The target is a bacterial PilZ domain-containing protein: MSEPRLVPAPISISFSEADLDLENYEREFQSLSESDDDPIAQWLKLAKARGEASESDPVLLNLLVELHRKVDALEAFLKNETPKRVSLTTEEDIEGIGFEHFKLKQPALEVGKTYYGRIEMPVHPKRDVGVFFKAQSPTLAKFTRIHERDEKEWASYMTARERVLIRELREKKN

The starting binder is a nanobody, numbered sequentially rather than by an antibody scheme: QVQLVESGGGLVQAGGSLRLSCAASGSVDSFSYSGWYRQAPGKQRELVAAISSFGTTFYADSVKGRFTLSRDNAKNTVYLQMNSLKPEDTAVYYCNVEDDGEYWGQGTQVTVSS

Folding the sequences together gives this model.
Amino acid sequence: MSEPRLVPAPISISFSEADLDLENYEREFQSLSESDDDPIAQWLKLAKARGEASESDPVLLNLLVELHRKVDALEAFLKNETPKRVSLTTEEDIEGIGFEHFKLKQPALEVGKTYYGRIEMPVHPKRDVGVFFKAQSPTLAKFTRIHERDEKEWASYMTARERVLIRELREKKN
Amino acid sequence: QVQLVESGGGLVQAGGSLRLSCAASGSVDSFSYSGWYRQAPGKQRELVAAISSFGTTFYADSVKGRFTLSRDNAKNTVYLQMNSLKPEDTAVYYCNVEDDGEYWGQGTQVTVSS
């Protein structure tokens, strides 16, 4: 039985069985996607639905939203507040990645079980990606839930890793 | 076991359009990752467009805005609408499906004349 296409990638994943603390994993998963609407963006969205923003300059409204975001970020920095991450029981290195899969270097999964995991993507700035996945083998996992932005970033990363591998295979080491 | 049948390739003038189809048969789980790769003579195979089991679409930068991928899950068929074709789009286009394994079609030639 063949496996999906995988390319080597120097990343790791932290994970736990989903049932251990599903409510908190679900909360973190939702918070780790694309930025949630902040309060001012949500207020503006609701105001537009009620017709209350139709008389305002859209450029000015956007600038006010951006200003509010900058003030919130500064407030968080001044209060020394950082996002808390749920504790996960296991951390493993990844041997290879596919578009909807990853393979661990060590067997750590029970076939058929569902897990919640967190991957720190090697992007600038660093960003955590939350995923739910199901074990297809003790090392092979398939995503069951991933946010669209994160899926696109994952696919872009996989493609970049494939290009690096191809280039390295063509170059001679002397 | 999955079998893939590609169609819709051919010769077209630059600026023209083609629509490729890839029908999957056999034991196919719904919502498989699927899409299209292409390979020009002397070049490596590259991803053109793909759609995930989640419905998310991916496009190579060289084809964004010109190519549109869609999928009919009832027919297990993936379509690639190629508009504003350029001579550099000339290649053999391969359908690819990934489910419990990796499956490829036989390839269909697309030739874009200037």

The site spans the target's N-terminal stretch around R5, a loop bearing F99 and E100, a strand through T144, and a helical surface including E151, K152 and A155. Every structure here, and every effect on binding, comes from calculation rather than experiment.

We begin by changing the binder's CDR2, S to R at position 53 and T to G at position 56. S53 hydrogen-bonds to target E100, including through its backbone, while T56 bonds to target E151 and rests against K152. Computed binding drops sharply. No reliable pose emerges, perhaps because both small hydroxyl side chains are gone.

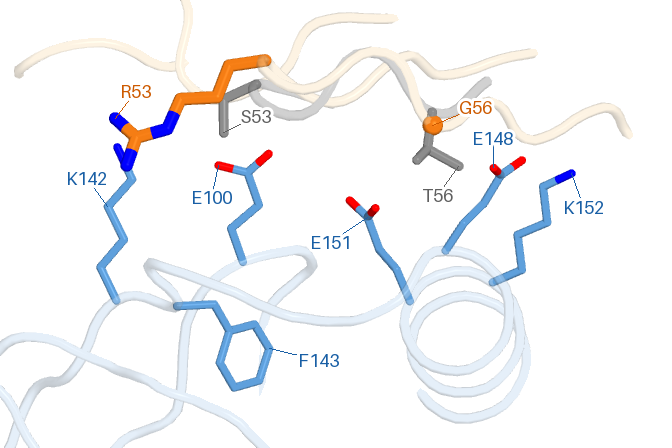
S53R and T56G laid onto the earlier pose near target E100, E151 and K152, with old side chains gray, new ones orange and target residues blue. Here and below, any dashes link polar atoms that lie close in one sampled model; the text counts only contacts that most of the models share.

The same two hydrogen-bonding residues now become aromatic: S to H at position 53 and T to W at position 56. This variant comes out far behind in the prediction. Its placement is uncertain, and the rings may be too bulky here.

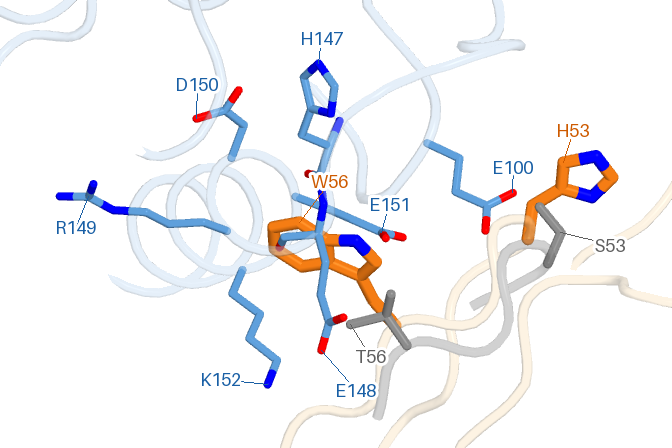
S53H and T56W laid onto the earlier pose near target E100, E151 and K152.

Next come Y to F at position 33, in CDR1, and F to L at position 54, in CDR2. Y33 lies against target F99, and F54 against target F143, T144, I146 and E151. The variant is predicted to bind better and becomes the working design. F33 meets both F99 and E100, L54 touches just T144, and the binder's framework L47 joins in against F99. The nonpolar contact around F99 may improve, though neither change can be credited alone.

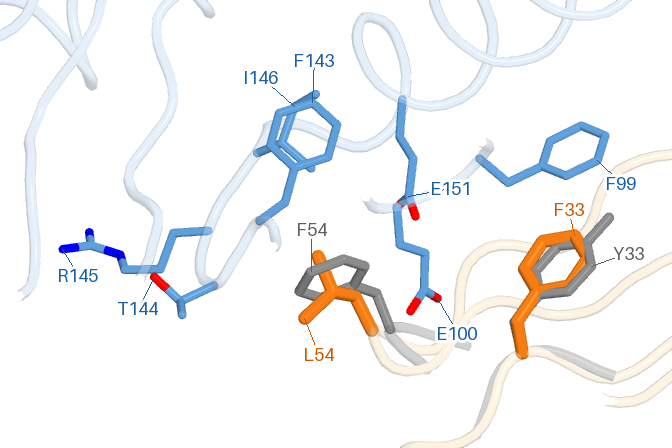
Y33F and F54L with target F99, E100, T144 and I146.

We try S to K at position 52 and, in CDR3, E to Q at position 98. S52 hydrogen-bonds to target E151, while E98 only grazes target R5 and F99. A much weaker binder is expected, and no dependable pose is found. Lysine complements glutamate in charge, but may be too long to replace serine here.

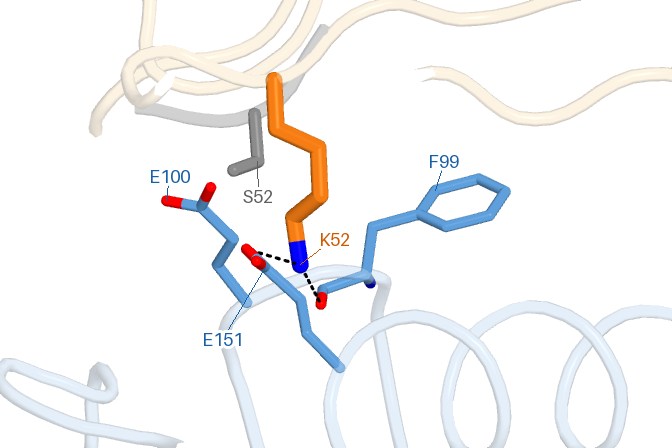
S52K with target F99, E100 and E151.

Now take F to T at position 58 and E to S at position 102. F58 covers target E151, K152 and A155, and E102, in CDR3, leans on target R5. The pair is predicted to diminish binding greatly. The pose is unresolved, but losing both a hydrophobic cover and an acid beside arginine could explain the result.

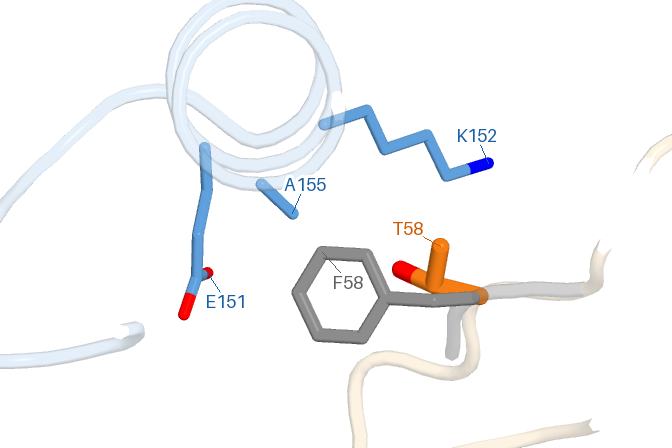
F58T laid onto the earlier pose near target E151, K152 and A155.

Another variant has F to W at position 33 and S to Q at position 53, replacing the ring against target F99 and E100 and the serine bonded to E100. It is predicted to bind far worse. The model cannot place it with confidence; two larger side chains may crowd the same loop.

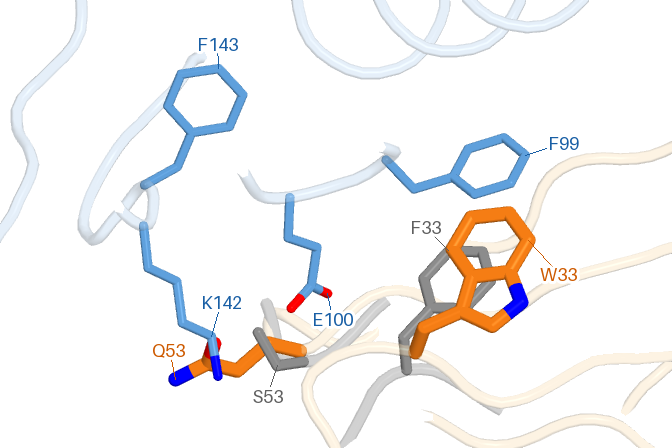
F33W and S53Q laid onto the earlier pose near target F99 and E100.

Consider S to G at position 53 with T to N at position 56. S53 holds target E100, and T56 bonds to target E151 while touching E148 and K152. Computed binding goes down steeply, with no trustworthy pose. Neither change adds much bulk, so the hydroxyls themselves may matter.

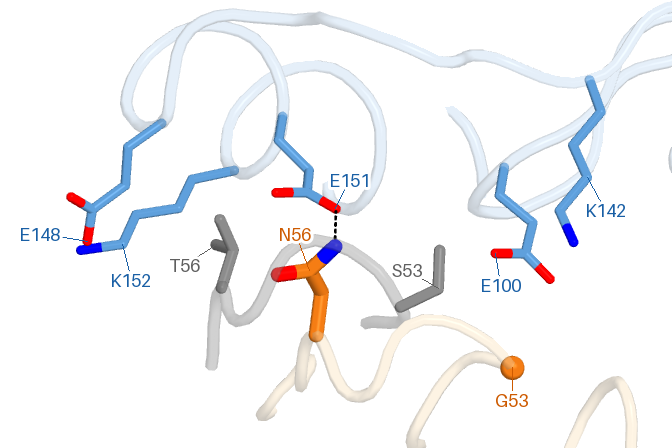
S53G and T56N with target E100, E148, E151 and K152.

Then come T to Y at position 56 and D to N at position 100. T56 sits on the target helix at E151, whereas the binder's D100 just brushes target S2, E3 and P4. The prediction puts this variant far behind and leaves its position unsettled. Tyrosine has a hydroxyl, but probably holds it too far out to substitute for threonine.

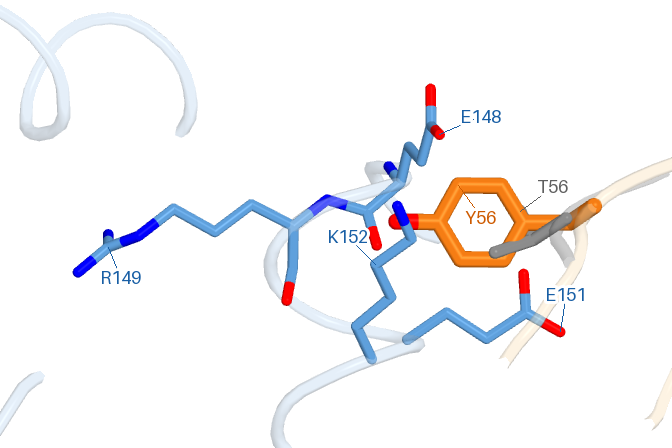
T56Y laid onto the earlier pose near target E148, E151 and K152.

We turn to F to T at position 31 and E to D at position 102. F31, in CDR1, has no consistent target contact, and E102 rests on target R5. Computed binding goes up, and both changes enter the working design. T31 still makes no lasting contact, but D102 forms a salt bridge with R5. The shorter acid may position its charge better, although an indirect contribution from T31 remains possible.

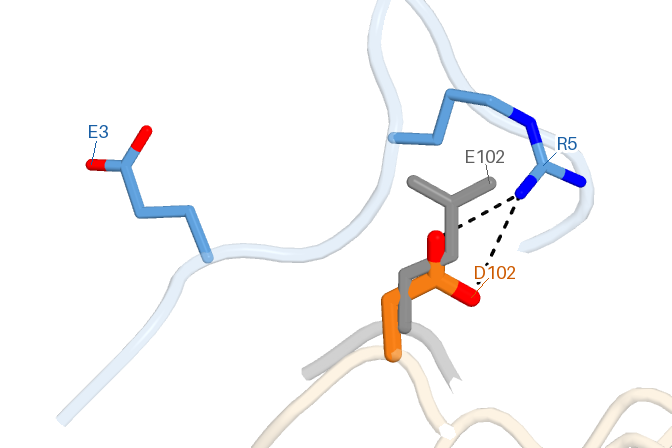
E102D with target E3 and R5.

The next changes are L to K at position 54 and E to W at position 98, whose current residues touch target T144 and P4, respectively. This is expected to be a weaker binder. K54 hydrogen-bonds to the backbone of target I146, and W98 meets target F99. Binder Y37 and N96 gain hydrogen bonds to target E162 and R5, and binder D99 forms a salt bridge with target K142. These added contacts do not explain the decline.

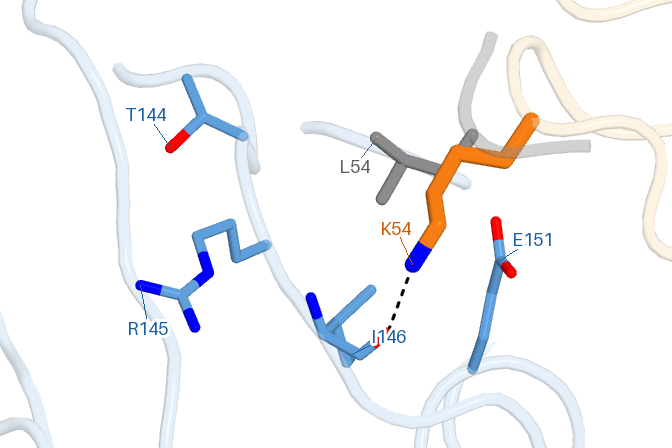
L54K with target T144, I146 and E151.

Now we pair S to L at position 52, where serine bonds to target E151, with L to F at position 54, where leucine touches target T144. The variant is predicted to bind much worse, and has no convincing pose. Since the starting design accommodates F54, suspicion falls on L52, whose side chain cannot hydrogen-bond.

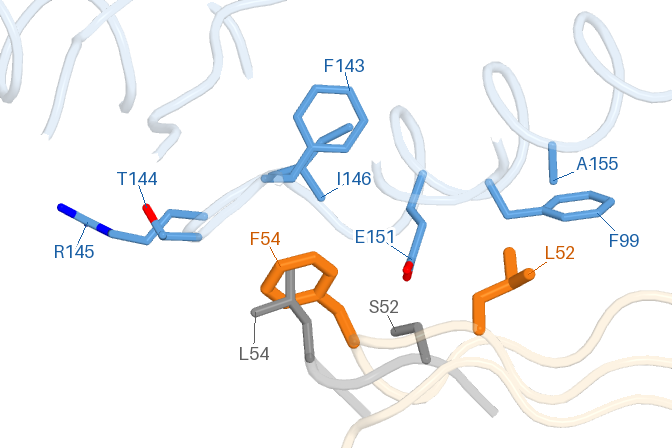
S52L and L54F with target F99, T144, I146 and E151.

S to G at position 53 returns, alongside F to Y at position 58. The old residues bond to target E100 and cover target E151, K152 and A155, respectively. This combination comes out behind in the prediction. G53 keeps only the backbone bond to E100, binder F33 gains a backbone bond there, and Y58 touches K152 and A155 but not E151. The missing serine hydroxyl is a plausible cost.

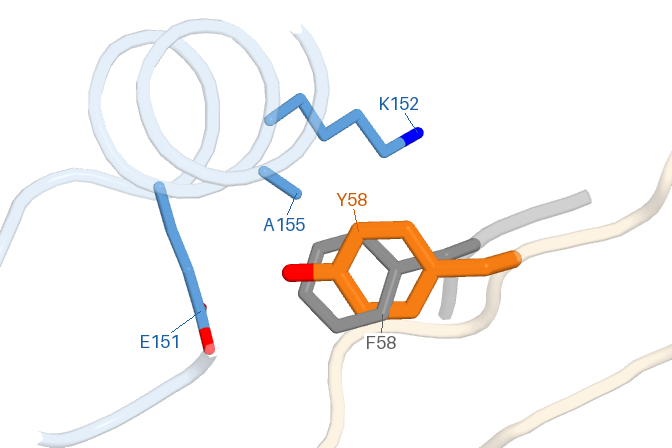
F58Y with target E151, K152 and A155.

We also revisit T to N at position 56, with N to D at position 96. T56 contacts target E148, E151 and K152, while N96 only skims target R5. Computed binding falls a long way. N56 keeps the E151 bond and E148 contact but loses K152. D96 forms a salt bridge with R5 as D102 loses its own, and binder F33 and E98 gain bonds to the target's F99–E100 loop. Asparagine may fit the helix less well, and the two acids may compete for one arginine.

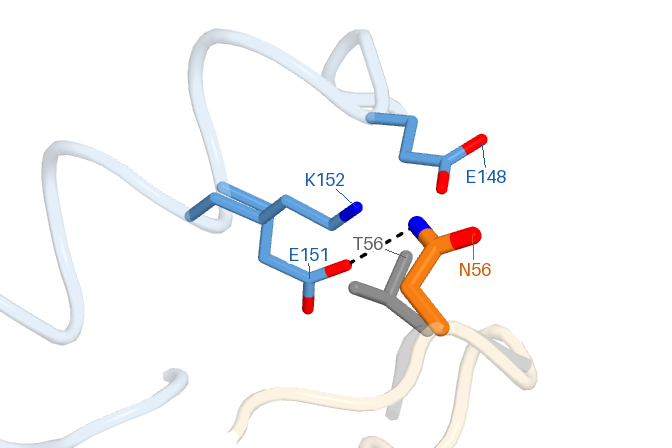
T56N with target E148, E151 and K152.

Take F to L at position 58 with E to Q at position 98. F58 spans target E151, K152 and A155, and E98 touches target P4. Together they are predicted to boost binding, and we carry both forward. L58 retains K152 and A155, while Q98 only lightly touches P4, R5 and F99. Binder D100 gains a backbone-to-backbone hydrogen bond with target E3, and D102 settles against R5. Leucine appears to give enough hydrophobic cover, and CDR3 may sit better. With Q98 tolerated here, K52 looks the likelier cause of that earlier pair's setback.

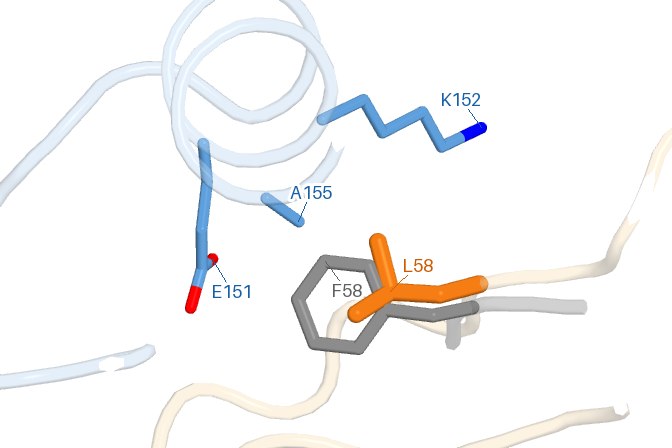
F58L with target E151, K152 and A155.

Then we try F to L at position 33 and D to E at position 102. F33 lies against target F99 and E100, and D102 forms the salt bridge with target R5. Computed binding goes down. L33 touches only F99; E102 keeps the bridge, but binder W104 loses contact with R5. The smaller hydrophobe may cover less of the loop, or the longer acid may shift the arginine.

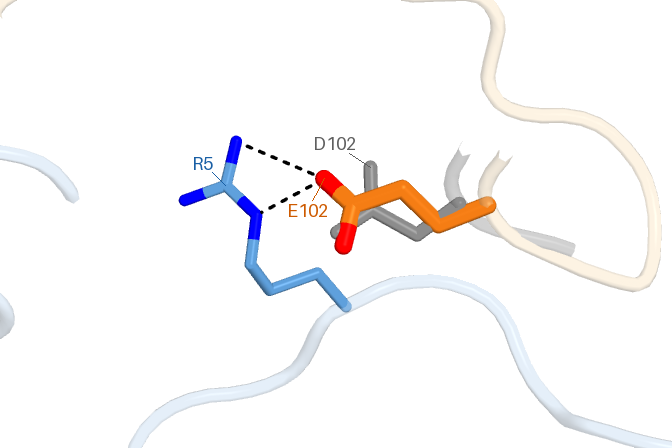
D102E with target R5.

The best design therefore carries T31, F33, L54, L58, Q98 and D102. It has a confidently modelled interface and is predicted to bind far better than the start: QVQLVESGGGLVQAGGSLRLSCAASGSVDSTSFSGWYRQAPGKQRELVAAISSLGTTLYADSVKGRFTLSRDNAKNTVYLQMNSLKPEDTAVYYCNVQDDGDYWGQGTQVTVSS

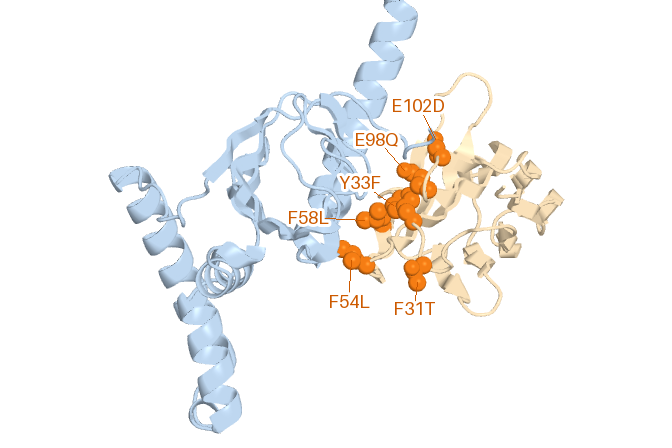
The final complex, with the target pale blue, the binder pale orange and side chains that differ from the start as orange spheres.

So what does this target want? The predictions favor small hydroxyl residues in CDR2: S52 and T56 for target E151, and S53 for target E100. Every variant replacing one of these falls behind, though always with a second change present. They also favor moderately sized nonpolar side chains: F33 and L47 against target F99, L54 against target T144, and L58 over target K152 and A155. Target R5 is best served by a short acid at binder position 102, supported by Y37 and W104, while neutral Q98 accompanies a CDR3 backbone bond to target E3.

The predictions argue against bulky residues or glycine in place of those hydroxyls, and against a competing acid at position 96. Extra contacts alone are no guide, since several variants gain them and are still expected to bind worse.